Ranked minibinder variants against a Marinoscillum receiver domain

The target was a response regulator receiver domain-containing protein from Marinoscillum.

Target sequence: MTNKIRCLIIDDDPSARAITKSLIAQDDRLECIGECEGSTEGALSITKNKPDLVFLDLMMPGLDGYEVLEVIEYNPKIIVVTSSEDYKSDTLSHLISGYIYKPVKNLELFKEAVDTAIKKDLN

Starting minibinder: SKVKRANKEVVRLGKQLVQDLQADGDPDKQLEMFADYVDKLKAIAKANPGEAAVKQHSLDALATIIGEVALDSDSEALIQSMKAMRADFLANN

Every structure and binding outcome described here was computed rather than measured.

The first round put glycine in place of Lys8, which from the binder's first helix formed a salt bridge with target Glu70 and rested against Val71. Predicted recognition of the target was poorer, so the starting design remained the template, the best design so far and the base for the next round. The variant could not be placed reliably on the target. Losing both side-chain contacts was a plausible cause, as was glycine's tendency to destabilize helices.

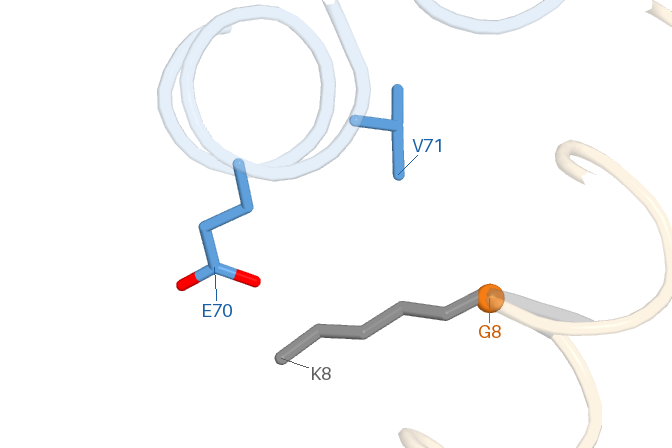
Glycine in place of Lys8, overlaid on the earlier pose, with the old residue gray, the new one orange and target Glu70 and Val71 blue. The close-ups each come from a single predicted structure, whose polar contacts are dashed; only those that persist from model to model count as bonds in the text.

The second round put glutamate in place of Val11, one turn further along, which lay against target Val71. Modelled engagement of the target waned, and the template kept its valine. No dependable binding geometry emerged, but a carboxylate would probably be costly to bury against this nonpolar patch.

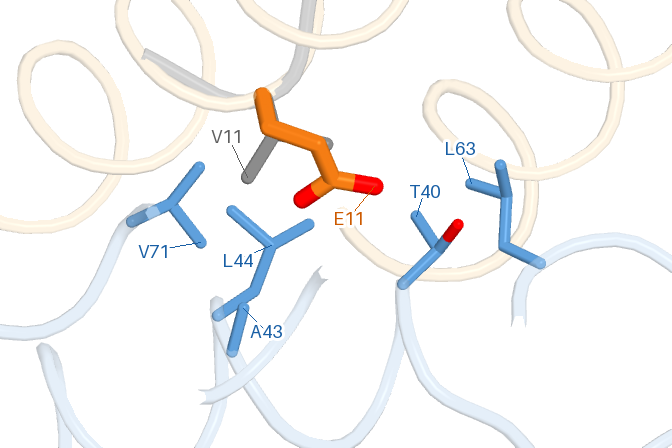
Glutamate in place of Val11, overlaid on the earlier pose near target Leu44, Leu63 and Val71.

Next came glutamine in place of Glu68, on the binder's third helix. The glutamate lay against target Lys48, holding it by a salt bridge and a backbone hydrogen bond. Predicted affinity stood far above that of the template, and the replacement was carried forward. Gln68 still touched Lys48 but now hydrogen-bonded to the backbone of target Leu44. An amide can donate a hydrogen bond where a carboxylate cannot, and that arrangement may have suited a side chain of this length better.

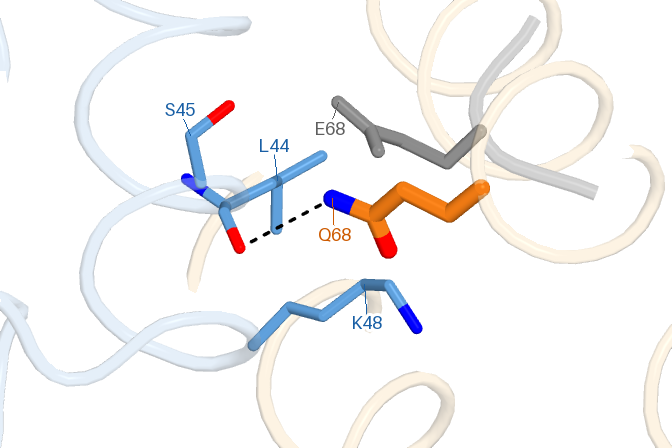
Glutamine in place of Glu68, with target Leu44, Ser45 and Lys48.

The fourth round combined glutamine in place of Asn7, which touched target Leu63 from the first helix, with glutamate in place of binder Leu71, a third-helix residue without a steady contact. The prediction was a probable improvement, and both joined the template. Gln7 kept the Leu63 contact and Glu71 formed a salt bridge with target Lys48, while binder His57 lost touch with target Gly62. The added charge pair may have helped, but neither replacement was tested alone.

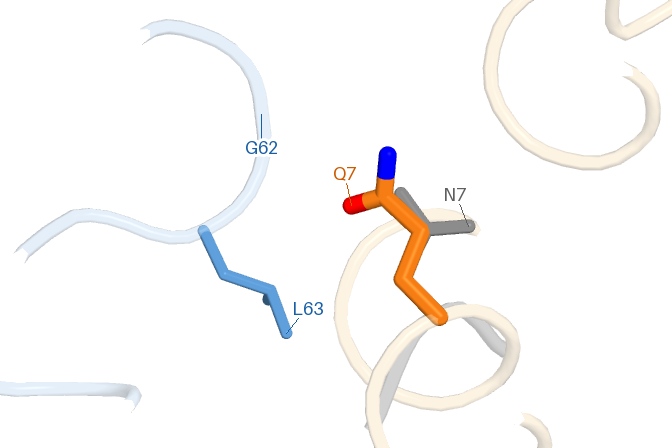
Glutamine in place of Asn7, with target Gly62 and Leu63.

The fifth round put threonine in place of His57, a third-helix residue that hydrogen-bonded to target Thr40 and leaned on Leu63. This binder was predicted to grip the target better and became the template. Thr57 only grazed Thr40, while binder Lys15 gained contact with target Leu44. The local losses did not explain the gain, although a smaller residue may have let the helices settle more comfortably.

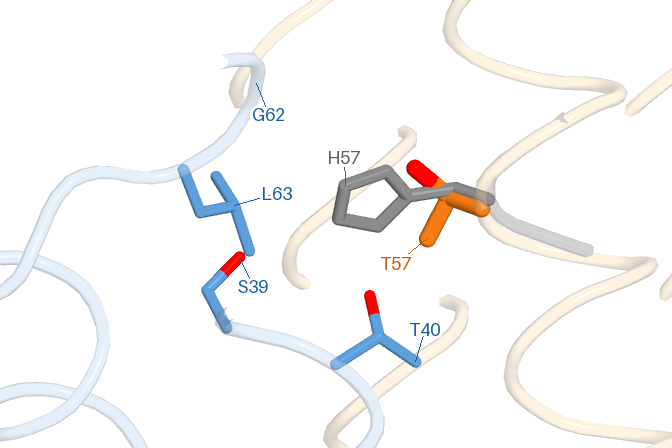
Threonine in place of His57, with target Thr40, Gly62 and Leu63.

The sixth round put glutamate in place of Gln22, which lay against target Lys48 from the first helix and hydrogen-bonded to its backbone. Computed binding was on par with the template, which stayed as it was. Glu22 gave up the hydrogen bond and formed salt bridges with target Lys48 and Lys50. Such pairs compete with water, so the exchange may have brought little net benefit.

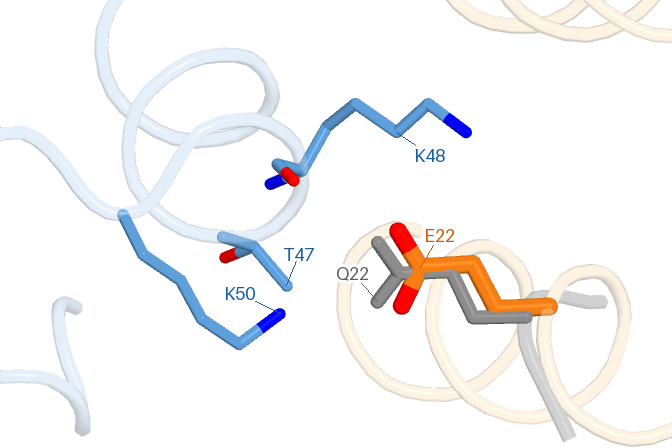
Glutamate in place of Gln22, with target Thr47, Lys48 and Lys50.

Leucine then went in place of Ala61, a third-helix residue in faint contact with target Thr40 and Leu44. Predicted recognition was far poorer, and the alanine stayed. Leu61 pressed against both target residues, and binder Lys8 gained a salt bridge with target Glu67. However, binder Lys4, Lys8 and Asp60 lost their packing against target Glu67, Leu63 and Thr40, respectively. The larger side chain probably acted as a wedge, improving its own contacts while shifting the rest of the interface.

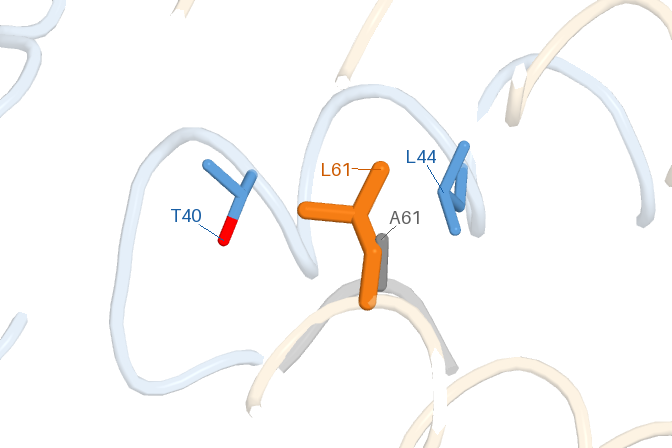
Leucine in place of Ala61, with target Thr40 and Leu44.

The eighth round put aspartate in place of Gln68, which touched target Lys48 and hydrogen-bonded to the Leu44 backbone. Modelled engagement persisted essentially unchanged, and glutamine was retained. Asp68 made the same kinds of contact with Lys48 as the original glutamate, including the salt bridge. Neither a neutral side chain nor the Leu44 hydrogen bond therefore seemed essential. The shorter acid may have fitted more easily than glutamate, but the contacts did not explain the difference.

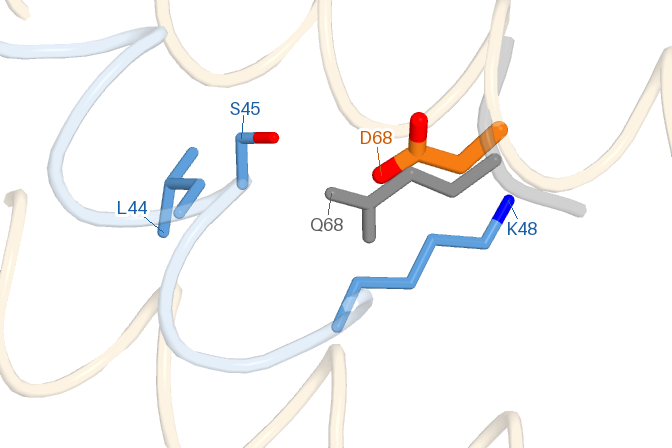
Aspartate in place of Gln68, with target Leu44, Ser45 and Lys48.

The ninth round put asparagine in place of Lys15, which stretched from the first helix across target Leu44, Thr47 and Val71 and hydrogen-bonded to the Val71 backbone. Predicted affinity stood above that of the template, and the replacement was kept. Asn15 preserved the backbone bond and the Thr47 contact and added a hydrogen bond to Thr47. A short amide linking two parts of the target may have been worth more than the packing of a long, flexible lysine.

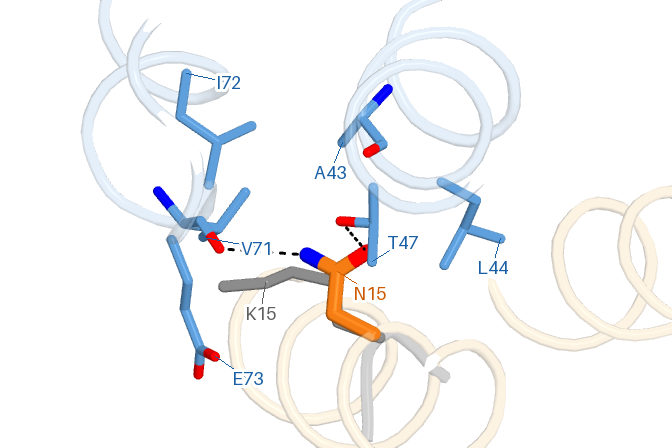
Asparagine in place of Lys15, with target Leu44, Thr47 and Val71.

The tenth round paired serine in place of Val11 with histidine in place of Val18. On the first helix, Val11 met target Val71, and Val18 met target Thr47 and Lys48. The prediction was a probable impairment, and a large one, so both valines stayed. The modelled complex was too uncertain to read contacts from. Loss of nonpolar packing would agree with the earlier glutamate at position 11, although the histidine could also have been responsible.

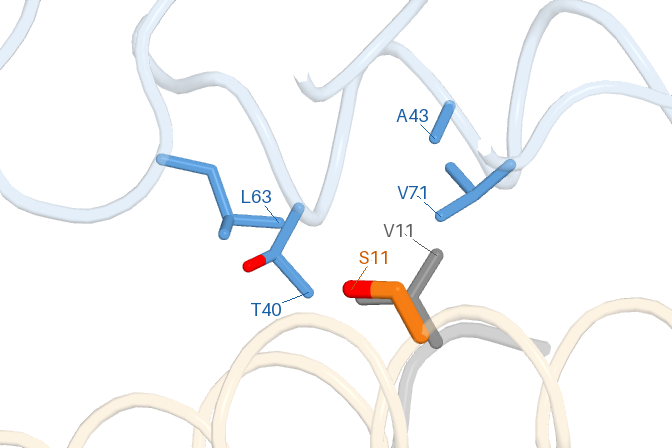
Serine in place of Val11, with target Thr40, Ala43, Leu63 and Val71.

The next round put aspartate in place of Gln19 and leucine in place of Ile65. Gln19, on the first helix, touched target Thr47 and hydrogen-bonded to Glu73, while Ile65, on the third, sat against target Leu44. This binder was expected to grip about as well as the template and was not adopted. Asp19 switched to a salt bridge with target Lys50, Leu65 only brushed Leu44, and binder Val18 gained contact with Leu44. The gains and losses may have cancelled.

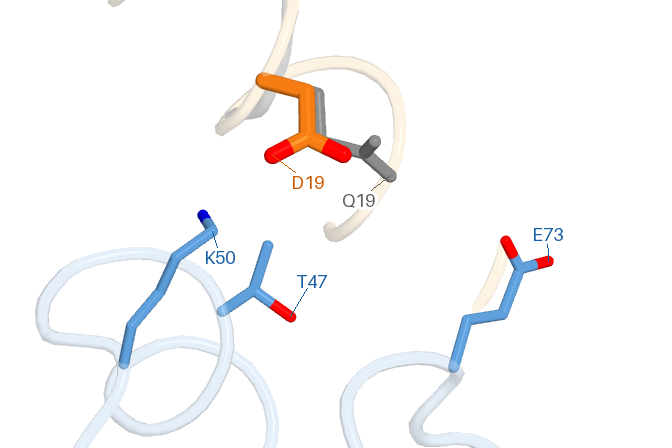
Aspartate in place of Gln19, with target Thr47, Lys50 and Glu73.

The twelfth round put tyrosine in place of Gln7, which touched target Leu63, and leucine in place of Thr64, which met target Glu41 and Leu44 from the third helix. Computed binding was looser than the template's, and neither was kept. Tyr7 added a hydrogen bond to target Thr40 and contact with Gly62, and Leu64 also reached Thr40. Binder Val11 and Asn15 gained contact with target Leu63 and Leu44, respectively, but binder Lys8, Gln19 and Asp60 lost their links to target Leu63, Glu73 and Thr40. Added bulk near Thr40, from either replacement or both, may have displaced the binder.

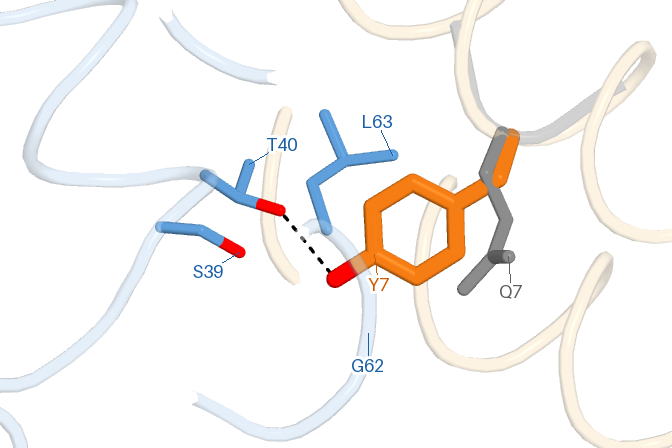
Tyrosine in place of Gln7, with target Thr40, Gly62 and Leu63.

Serine then went in place of Lys4, near the start of the first helix. The lysine lay along target Glu67, formed a salt bridge with it and hydrogen-bonded to the Gly62 backbone. Predicted recognition was intact, and the template was left alone. Ser4 hydrogen-bonded to Glu67, while contact with target Leu63 passed from binder Lys8 to Val11. The salt bridge appeared dispensable, perhaps because another polar contact stood in for it.

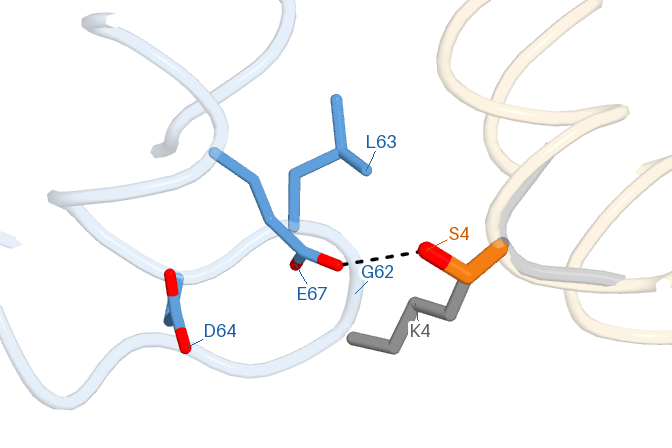
Serine in place of Lys4, with target Gly62, Asp64 and Glu67.

The fourteenth round combined arginine in place of Lys4, the partner of target Gly62 and Glu67, with glutamate in place of Lys29, a second-helix residue with no lasting target contact. Modelled engagement remained about the same, and neither was carried forward. Arg4 reproduced the lysine's interactions and Glu29 found no steady partner, which probably left the interface much as it was.

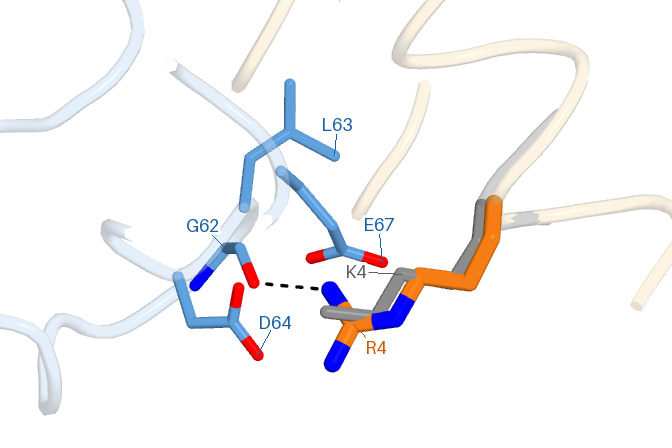
Arginine in place of Lys4, with target Gly62, Asp64 and Glu67.

The fifteenth round put tryptophan in place of Gly14 and tyrosine in place of Asn15, neighbours on the first helix. Gly14 just reached target Leu44, and Asn15 hydrogen-bonded to target Thr47 and the Val71 backbone. Predicted affinity stood far below that of the template, which was retained. No trustworthy placement on the target was found. There was probably too little room for the added aromatic bulk, and the asparagine's bonds may have been missed, but the two effects could not be separated.

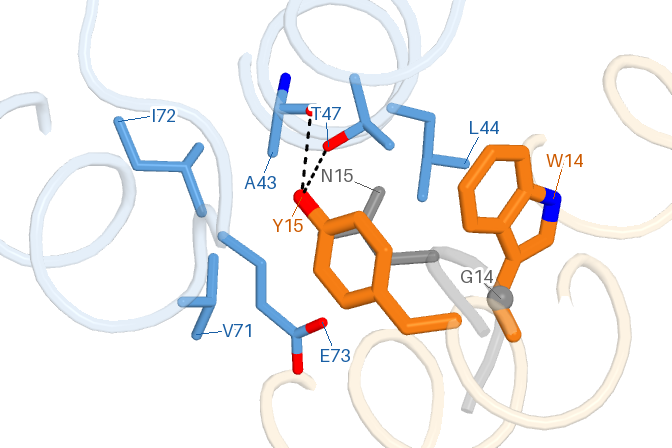
Tyrosine in place of Asn15 and tryptophan in place of Gly14, with target Leu44, Thr47 and Val71.

The sixteenth round put phenylalanine in place of Gln19, which engaged target Thr47 and Glu73, and asparagine in place of Gln22, which touched target Lys48 and bonded to its backbone. The prediction was a probable wash, and both glutamines stayed. Phe19 only skimmed Thr47, and Asn22 hydrogen-bonded to Lys48. As in the earlier rounds at these positions, contacts changed with little consequence, suggesting that this end of the helix contributed only modestly.

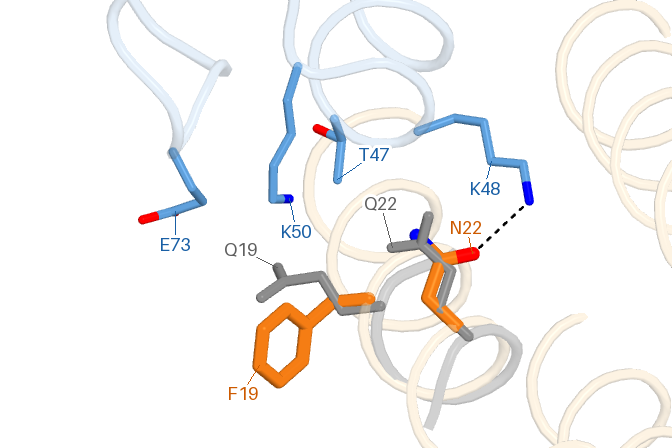
Asparagine in place of Gln22 and phenylalanine in place of Gln19, with target Thr47, Lys48 and Glu73.

The best design overall was the template from the ninth round, carrying Gln7, Asn15, Thr57, Gln68 and Glu71. Its predicted binding ranked far above the start's, and its interface was modelled with confidence.

Final sequence: SKVKRAQKEVVRLGNQLVQDLQADGDPDKQLEMFADYVDKLKAIAKANPGEAAVKQTSLDALATIIGQVAEDSDSEALIQSMKAMRADFLANN

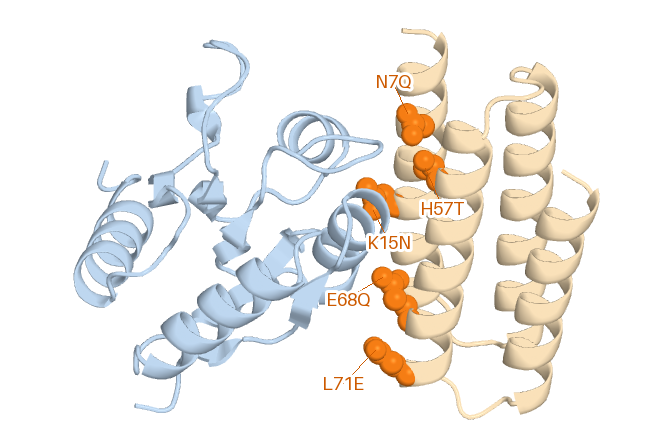
The whole final complex, with the target pale blue, the binder pale orange and the side chains that differ from the start as orange spheres.

The predictions favored a binder whose first and third helices covered target Leu44, Leu63 and Val71 with modestly sized side chains and met the surrounding residues with polar ones. On the first helix, that meant a nonpolar valine at 11 against target Val71 and a short amide at 15 bridging target Thr47 and the Val71 backbone. Lysine at 8, paired with target Glu70, was preferred to glycine. On the third helix, the predictions favored threonine over histidine at 57, alanine over leucine at 61, and glutamine or aspartate over glutamate at 68, beside target Lys48.

Binder Val18, Thr64 and Ile65 supplied further packing and Asp72 a salt bridge to target Lys48, though none was tested alone. Gln7 and Glu71 were supported only as a pair, and the Glu71 salt bridge was not among the final model's contacts. Positions 4, 19 and 22 tolerated every replacement tried, and new salt bridges from 19 or 22 came with no predicted gain. The predictions argued against a charge at 11 and, less certainly, against polar residues at 11 and 18 together, aromatics at 14 and 15 together, and added bulk at 7 and 64. Near target Thr40, larger side chains made more local contacts, yet the designs carrying them were predicted to bind less well.